Mutating a minibinder against a Rokubacteria acyltransferase

The target is an acyltransferase from a Candidatus Rokubacteria bacterium, possibly a single domain of it: MRLRRWLHRGLVEWLKALLLIVFRTRLFSLVQQVKTHADILNLKSSLGSCGQAVSIQWPVVVAEPETVHLGQEVSLAAFVHVWGGGGVYIGNRVMIGAHTAIASRTHDYGQDIMYYTVVRKPVTIEDDVWIGSNCVILPGIHIGEGAVVGAGSVVTRDIDAKTVVAGVPARVVARRRERAVQGSEATRGD

The starting minibinder is: SSEEYAKEQLKNAIAAGQRFISALENADKVSEETIFLEEVGFYIALENFLKALLQALKDKEQSQ

Structure prediction before any mutation:
Amino acid sequence: MRLRRWLHRGLVEWLKALLLIVFRTRLFSLVQQVKTHADILNLKSSLGSCGQAVSIQWPVVVAEPETVHLGQEVSLAAFVHVWGGGGVYIGNRVMIGAHTAIASRTHDYGQDIMYYTVVRKPVTIEDDVWIGSNCVILPGIHIGEGAVVGAGSVVTRDIDAKTVVAGVPARVVARRRERAVQGSEATRGD
Amino acid sequence: SSEEYAKEQLKNAIAAGQRFISALENADKVSEETIFLEEVGFYIALENFLKALLQALKDKEQSQ
């Protein structure tokens, strides 16, 4: 009887200790979630401009954010890295896949001591572009409206509107169809 | 609003924290069980505040 009461008291104290650990763990998790959303809001406020309905899956990295401009309804997936400094201009309804890097600043490999060099060239991504995961967009690149960049691509040249590119280096693999003009075929002027 | 709710939960967490502190300061006058219950009550109130704050931040993100 005394041994059973002693074991029951030990069990109760163990359960109390476990309860405190559970609460402390849940509180820490909530603090991390609060920090994540605060970081997203701070990033948006630090951008040169940021449109409405921008979706950011944290974490992302944006260097020199005052030179980075996002339109409306832009989606940045996790681990996107944007090097500002040369200017990065992203239009409306652009989707950028996870782990994609966009660079507007680099070094000049044509110089003897590359460490001291800085090259700044703007990147422009027009409306309705879809960039897949694990892409690299080099400084000075212009991506035309409605283009698609396949996952794992390295973009070294400008991309025409409504084209699909893929590879290292990226090359055209398809063209997107133009929307048909509403109405009968007999009234189309294109 | 979600911001107003978060402010109300903050007030509740502060009050719960003050009760917990009072129990600790009077540890020679209150039971060990009372101190434990005040600690749990404080953590519950903190959790309610953090959940409310998280929702307020999410709402602000969607309006930007």

Nothing here is measured in a lab; every structure and every effect on binding is a computer prediction.

On the binder's second helix, Leu46 rests against the target's Leu27, and Leu54 against its Gln33, Val34 and His37. Is binding diminished in the Leu46→Phe + Leu54→Tyr variant? Yes, the prediction is a steep decline, and the starting design stays. No reliable bound structure emerges. The rings may be too bulky, but neither can be blamed individually.

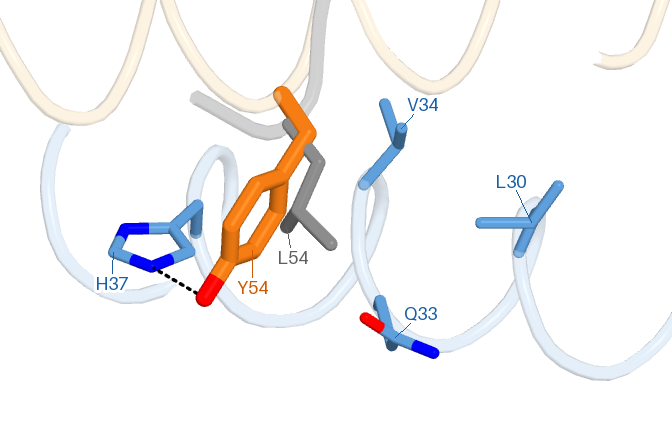
Leu54→Tyr near the target's Gln33, Val34 and His37, with the old side chain gray, the new one orange and target residues blue. Only one of the repeated predictions is pictured each time, with dashes for its possible hydrogen bonds; the text follows the consensus of the predictions, so the two can differ.

The binder's Glu47 forms a salt bridge with the target's Arg26, Leu57 meets its Val34, His37 and Leu41, and Glu61 hydrogen-bonds to His37. Does the Glu47→Arg + Leu57→Gln + Glu61→Lys variant hold on as well as before? No, its predicted hold is far weaker, and it is dropped. The model cannot place it confidently. Arginine facing Arg26 could cause repulsion, while glutamine makes a greasy contact polar.

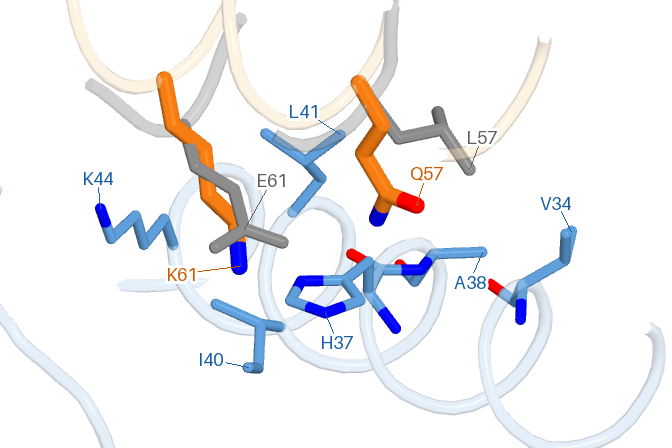
Leu57→Gln and Glu61→Lys near the target's Val34, His37 and Leu41, with the variant laid onto the earlier design's pose.

The binder's Glu33, earlier on that helix, has no consistent contact with the target. Should we worry that Glu33→Met might wreck binding? No, it is predicted to enhance it, and this becomes the best design so far. Methionine only grazes the target's Lys16, and the binder's Leu50 loses touch with the target's Val31, so the contacts do not explain the gain.

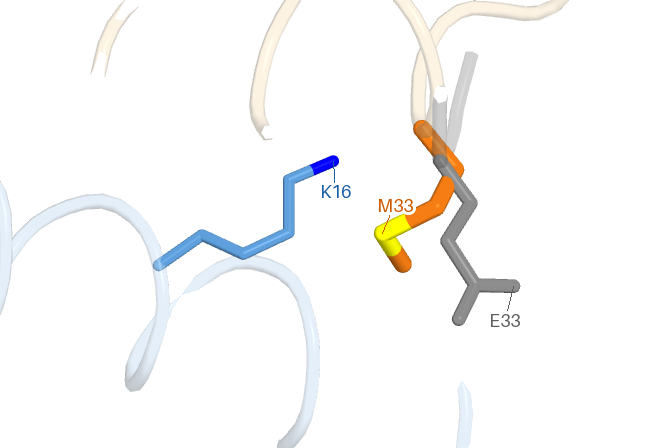
Glu33→Met beside the target's Lys16.

The binder's Glu39 touches the target's Leu20 and pairs with its Arg24, while Val40 meets Phe23 and Leu53 meets Val34. What should we expect from Glu39→Trp + Val40→Leu + Leu53→Tyr? Binding is likely much impaired, so these mutations are discarded. Each new side chain keeps its hydrophobic partner, but the salt bridge disappears. The binder's Phe36 and Tyr43 also leave Leu20, and Tyr43 loses its hydrogen bond to Arg24, suggesting that added bulk disturbs the fit.

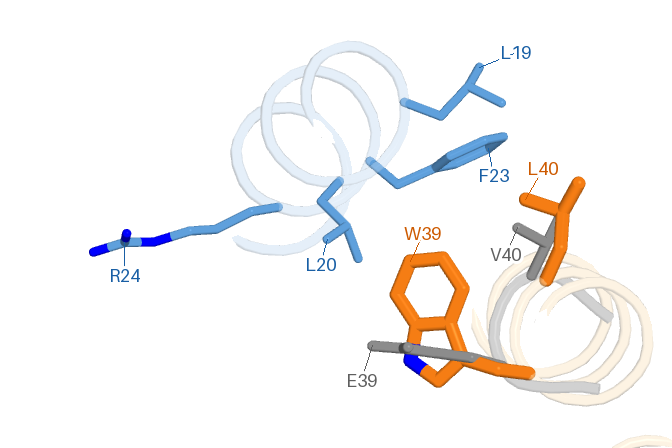
Glu39→Trp and Val40→Leu near the target's Leu20, Phe23 and Arg24.

Near the helix's end, the binder's Glu61 hydrogen-bonds to the target's His37 and touches its Leu41. Does Glu61→Asn diminish binding? No, predicted binding is about the same, and glutamate stays for now. Asparagine bonds to the backbone of His37 and touches the target's Ile40 and Leu41, while its own backbone bonds to the target's Lys44. A negative charge seems unnecessary here.

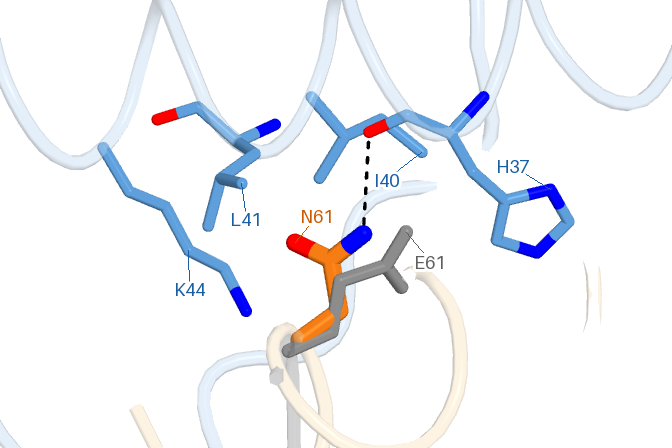
Glu61→Asn among the target's His37, Ile40, Leu41 and Lys44.

The binder's Tyr43 lies against the target's Leu20, Phe23, Arg24 and Leu27, and it hydrogen-bonds to Arg24, the partner of the binder's Glu39. Does Glu39→Val + Tyr43→Phe keep as good a hold? No, the computed hold is much poorer, and the pair is rejected. Phenylalanine retains the hydrophobic contacts but has no hydroxyl, and valine hardly reaches Leu20. Losing both polar links to Arg24 is a plausible cause.

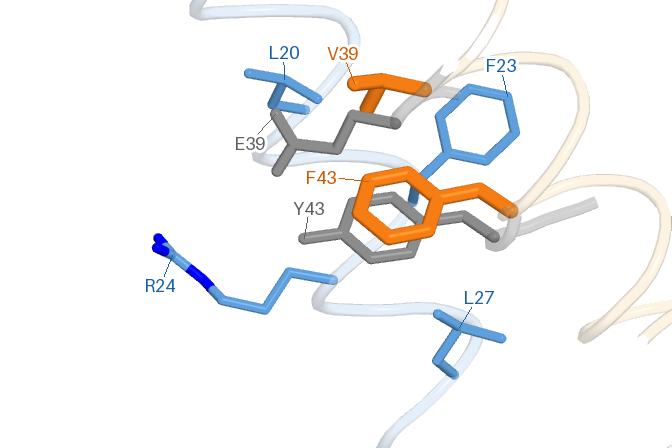
Tyr43→Phe and Glu39→Val near the target's Leu20, Phe23, Arg24 and Leu27.

The binder's Phe36 covers the target's Lys16 and Leu20, Glu47 pairs with its Arg26, and Ser63 skims its Gln52. Is there reason to fear Phe36→Leu + Glu47→Arg + Ser63→Val? Yes, binding is predicted to worsen sharply, and the variant is set aside. No dependable complex appears. Both variants carrying Arg47 share this fate, which fits repulsion from Arg26, although neither isolates it.

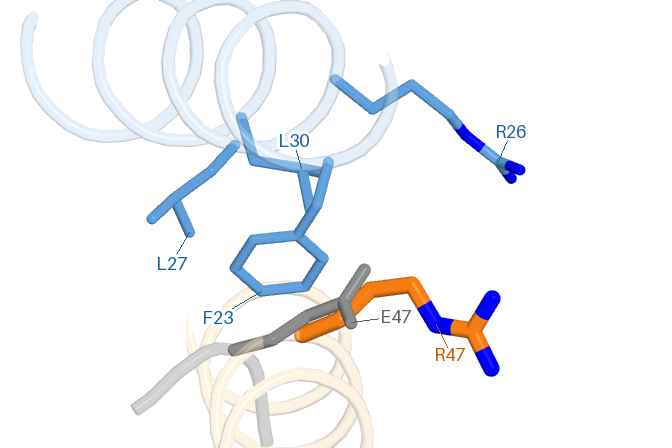
Glu47→Arg near the target's Arg26 and Leu30.

The binder's Phe36 still lies on the target's Lys16 and Leu20, and Glu61 still bonds to its His37. How is Phe36→Trp + Glu61→Tyr expected to compare with the best design so far? It likely binds far worse and is not kept. Tryptophan adds contact with the target's Leu19 and a hydrogen bond to the backbone of Lys16. Tyrosine touches the target's Ile40 and Leu41 but gives up His37. That loss may matter, though either ring could be responsible.

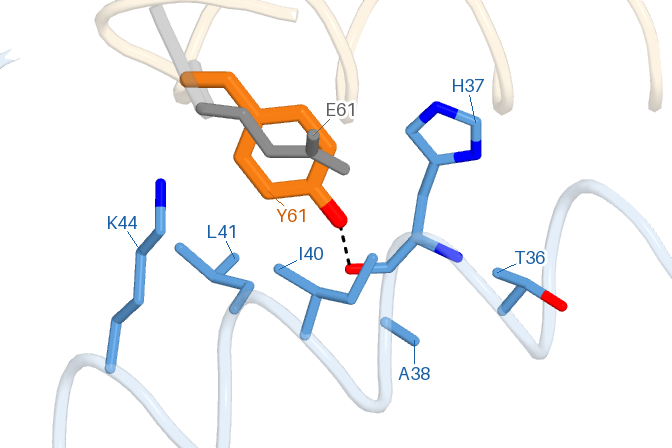
Glu61→Tyr near the target's His37, Ile40 and Leu41.

Is binding diminished by Phe36→Leu alone, which replaces the binder's ring against the target's Lys16 and Leu20? Yes, it is predicted to fall, so phenylalanine stays. Leucine keeps only Lys16, and the binder's Glu39 and Tyr43 both lose their bonds to the target's Arg24. The ring apparently covers a patch that leucine cannot span, and it may steady neighboring contacts too.

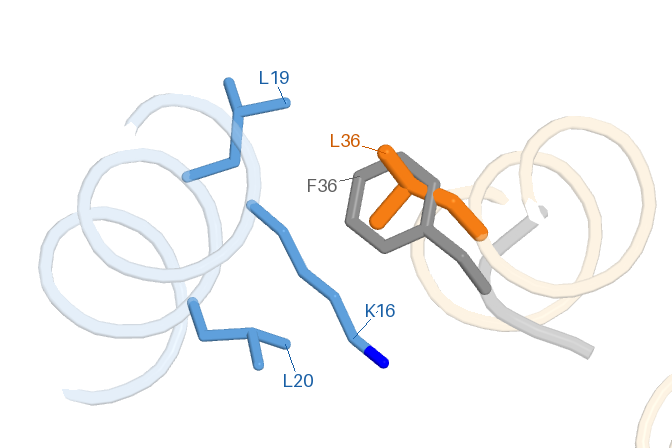
Phe36→Leu beside the target's Lys16, Leu19 and Leu20.

The binder's Leu54 sits against the target's Gln33, Val34 and His37, with Phe36 on Lys16 and Leu20 and Ser63 just reaching Gln52. Does Phe36→Tyr + Leu54→Asp + Ser63→Ala hold on as well as before? No, it is predicted to bind far less well and is abandoned. Its position on the target is uncertain. Burying a charged aspartate beside Val34 would be costly, but the other mutations may contribute.

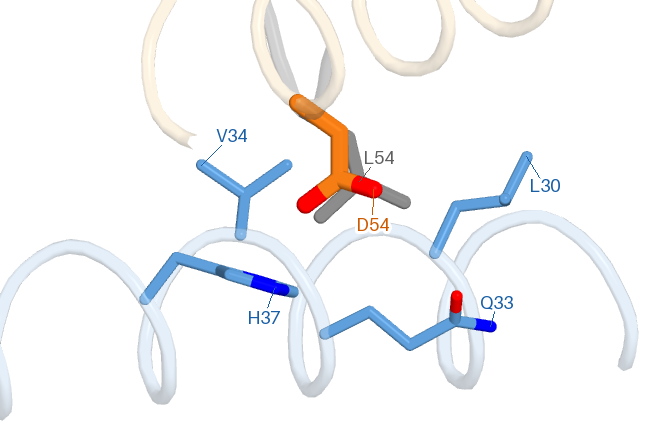
Leu54→Asp near the target's Gln33, Val34 and His37.

Gln18, on the binder's first helix, makes no lasting target contact, whereas Phe36 meets the target's Lys16 and Leu20 and Ile44 meets its Phe23. Might Gln18→Glu + Phe36→Ala + Ile44→Thr wreck binding? Yes, a large loss is predicted, and none is retained. Glu18 and Ala36 have no stable target contacts, threonine merely brushes Phe23, and the bonds to the target's Arg24 vanish. Shrinking two hydrophobic side chains probably leaves too little surface buried.

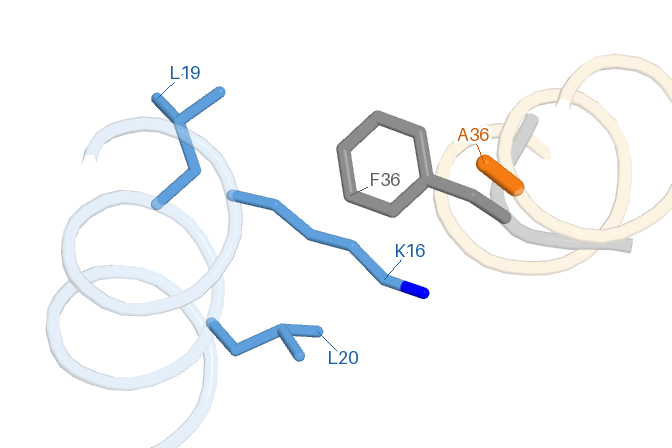
Phe36→Ala near the target's Lys16, Leu19 and Leu20.

What is the expected effect of Phe36→Gly, which removes the binder's side chain from the target's Lys16 and Leu20 altogether? Binding is likely severely impaired, and phenylalanine remains. Glycine makes no regular contact, and the binder's Glu39 and Tyr43 again lose their bonds to the target's Arg24. The drop exceeds that with leucine, perhaps because glycine both empties the site and tends to destabilize helices.

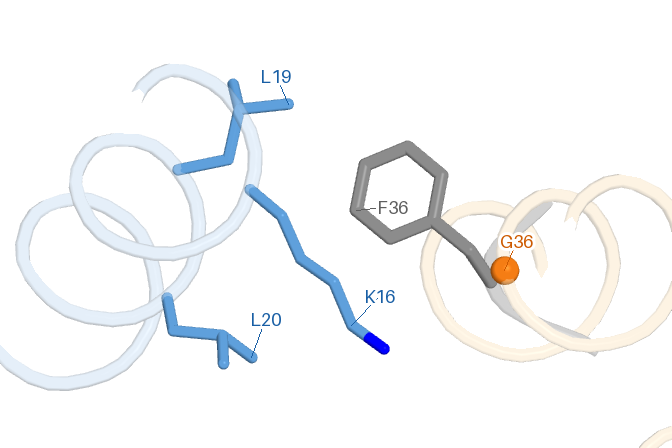
Phe36→Gly near the target's Lys16, Leu19 and Leu20.

The binder's Val40 touches the target's Phe23, and its terminal Gln64 only skims the target's Gly51 and Gln52. Is binding diminished with Val40→Ile + Gln64→Phe? No, the prediction is that it is enhanced, and both join Met33 in the best design so far. Isoleucine keeps Phe23, phenylalanine settles against the target's Leu41, Lys44 and Ser45, and the binder's Leu50 regains the target's Val31. Extra buried surface is a likely reason, though the credit cannot be divided.

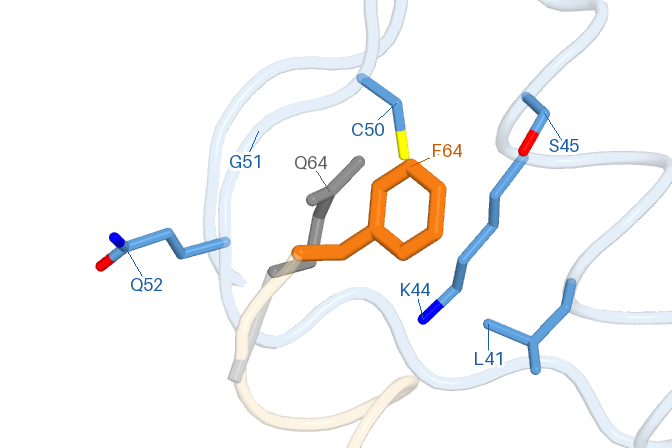
Gln64→Phe near the target's Leu41, Lys44 and Ser45.

The binder's Tyr43 spans the target's Leu20, Phe23 and Leu27 while hydrogen-bonding to its Arg24. Does Tyr43→Trp grip as well? No, its predicted grip is weaker, so tyrosine is retained. Tryptophan touches only Phe23 and Leu27, and the salt bridge from the binder's Glu39 to Arg24 also breaks. Tyrosine seems to combine a ring of suitable size with a well-placed hydroxyl.

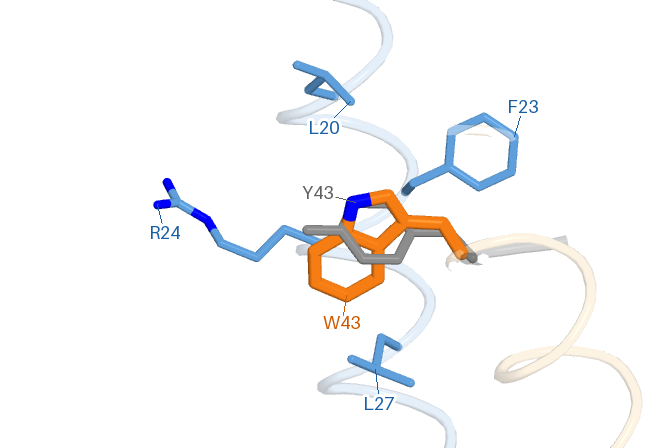
Tyr43→Trp among the target's Leu20, Phe23, Arg24 and Leu27.

The binder's Ile44 meets the target's Phe23, Leu53 meets its Val34, and Glu61 bonds to its His37 and, through the backbone, Lys44. Should Ile44→Tyr + Leu53→Phe + Glu61→Met worry us? Yes, binding is predicted to suffer greatly, and the variant goes no further. It yields no trustworthy binding arrangement. The rings may crowd the helix face, and methionine is a poor hydrogen-bond partner, but these explanations are tentative.

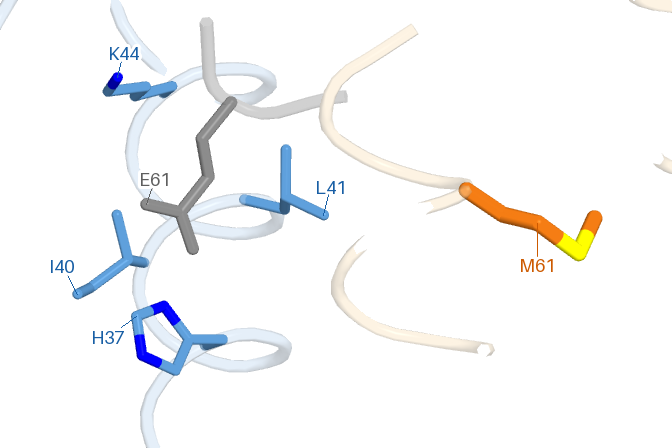
Glu61→Met near the target's His37, Ile40, Leu41 and Lys44, with the variant laid onto the earlier design's pose.

With Ile40 and Phe64 in the binder, its Phe36 reaches the target's Leu19 as well as Lys16 and Leu20. What should we expect of Phe36→Leu in this setting? Binding is again likely impaired, and the ring stays. Leucine touches only Lys16. This time the bonds to the target's Arg24 survive, suggesting that lost contact with the two target leucines is costly in itself.

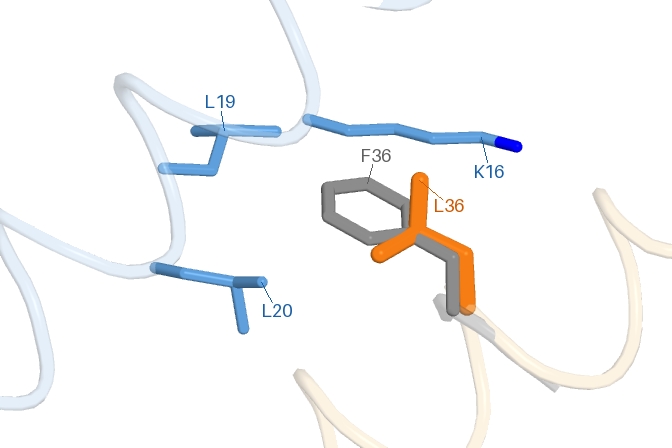
Phe36→Leu near the target's Lys16, Leu19 and Leu20.

The binder's Ile21, on its first helix, has no persistent target contact; Glu39 touches the target's Leu20 and pairs with its Arg24, and Glu61 bonds to its His37. Does Ile21→Ala + Glu39→Lys + Glu61→Asn diminish binding? No, predicted binding improves, and all three enter the best design so far. Alanine stays clear of the target, and asparagine bonds to the backbone of His37. Lysine keeps Leu20 but puts a positive charge near Arg24, so that salt bridge appears dispensable. Asn61 alone made little difference earlier, and the contacts leave this gain unexplained.

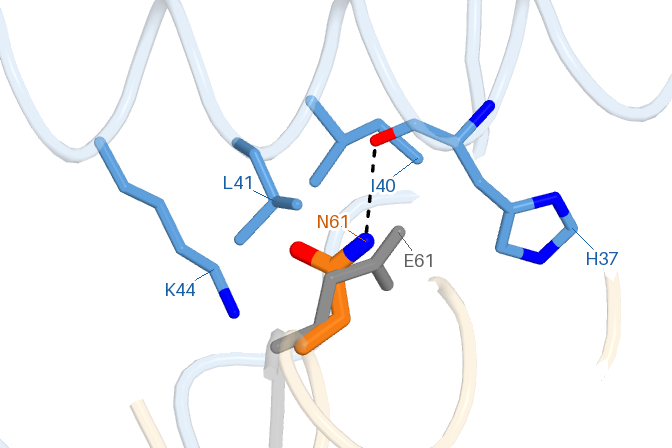
Glu61→Asn near the target's His37, Leu41 and Lys44.

The binder's Phe36 covers the target's Lys16, Leu19 and Leu20, while Lys39 touches Leu20 close to Arg24. Does Phe36→Ala + Lys39→Glu hold on as well as before? No, the modelled hold is far weaker, and both are declined. Alanine retains only Lys16. Glutamate forms a salt bridge with Lys16, but the binder's Tyr43 loses Arg24. Given the earlier single mutations at position 36, the missing ring is the likelier cause.

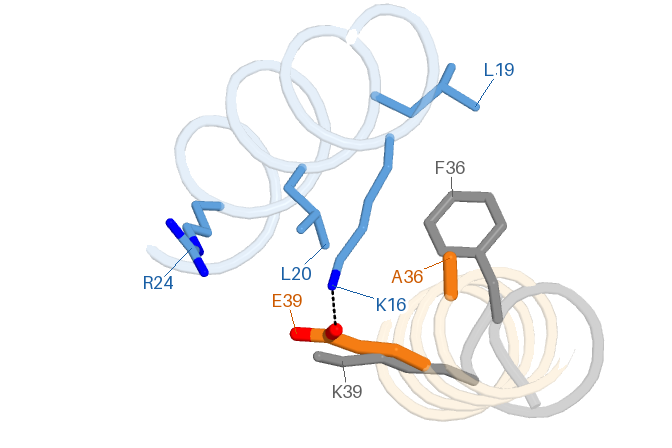
Phe36→Ala and Lys39→Glu near the target's Lys16, Leu19, Leu20 and Arg24.

The best design overall carries Ile21→Ala + Glu33→Met + Glu39→Lys + Val40→Ile + Glu61→Asn + Gln64→Phe. It has a confidently modelled interface and is predicted to bind far better than the start: SSEEYAKEQLKNAIAAGQRFASALENADKVSEMTIFLEKIGFYIALENFLKALLQALKDKNQSF

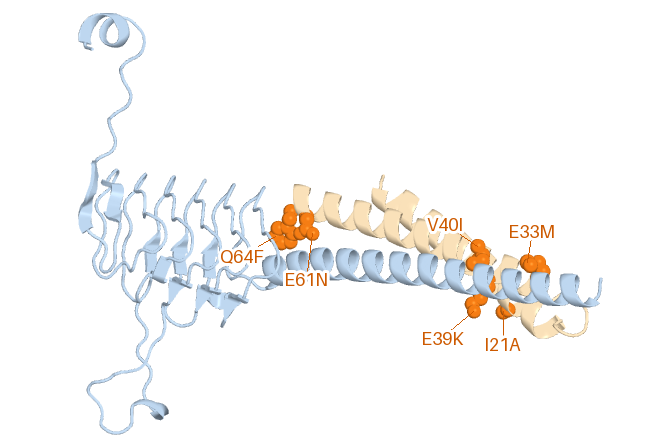
The final complex, with the target pale blue, the binder pale orange and side chains that differ from the start as orange spheres.

For this target, the predictions favor a long binder helix with a hydrophobic face and a few polar anchors. The clearest preferences are phenylalanine at binder position 36, over the target's Lys16, Leu19 and Leu20, and tyrosine at 43, against its hydrophobic stretch and bonded to its Arg24. Smaller residues at 36 and tryptophan at 43 are disfavored.

With less direct evidence, the predictions favor isoleucines at binder positions 40 and 44 against the target's Phe23, glutamate at 47 opposite its Arg26, and leucines at 50, 53, 54 and 57 along its Leu30, Val34 and His37. They also favor glutamate or asparagine at 61 to bond with His37, and phenylalanine at 64 against the target's Leu41 and Lys44. Methionine helps at 33 and lysine is accepted at 39. The changes to avoid, judging from combined mutations, are arginine at 47, polar replacements for the leucines at 54 and 57, and bulky rings at 44, 46, 53 or 54.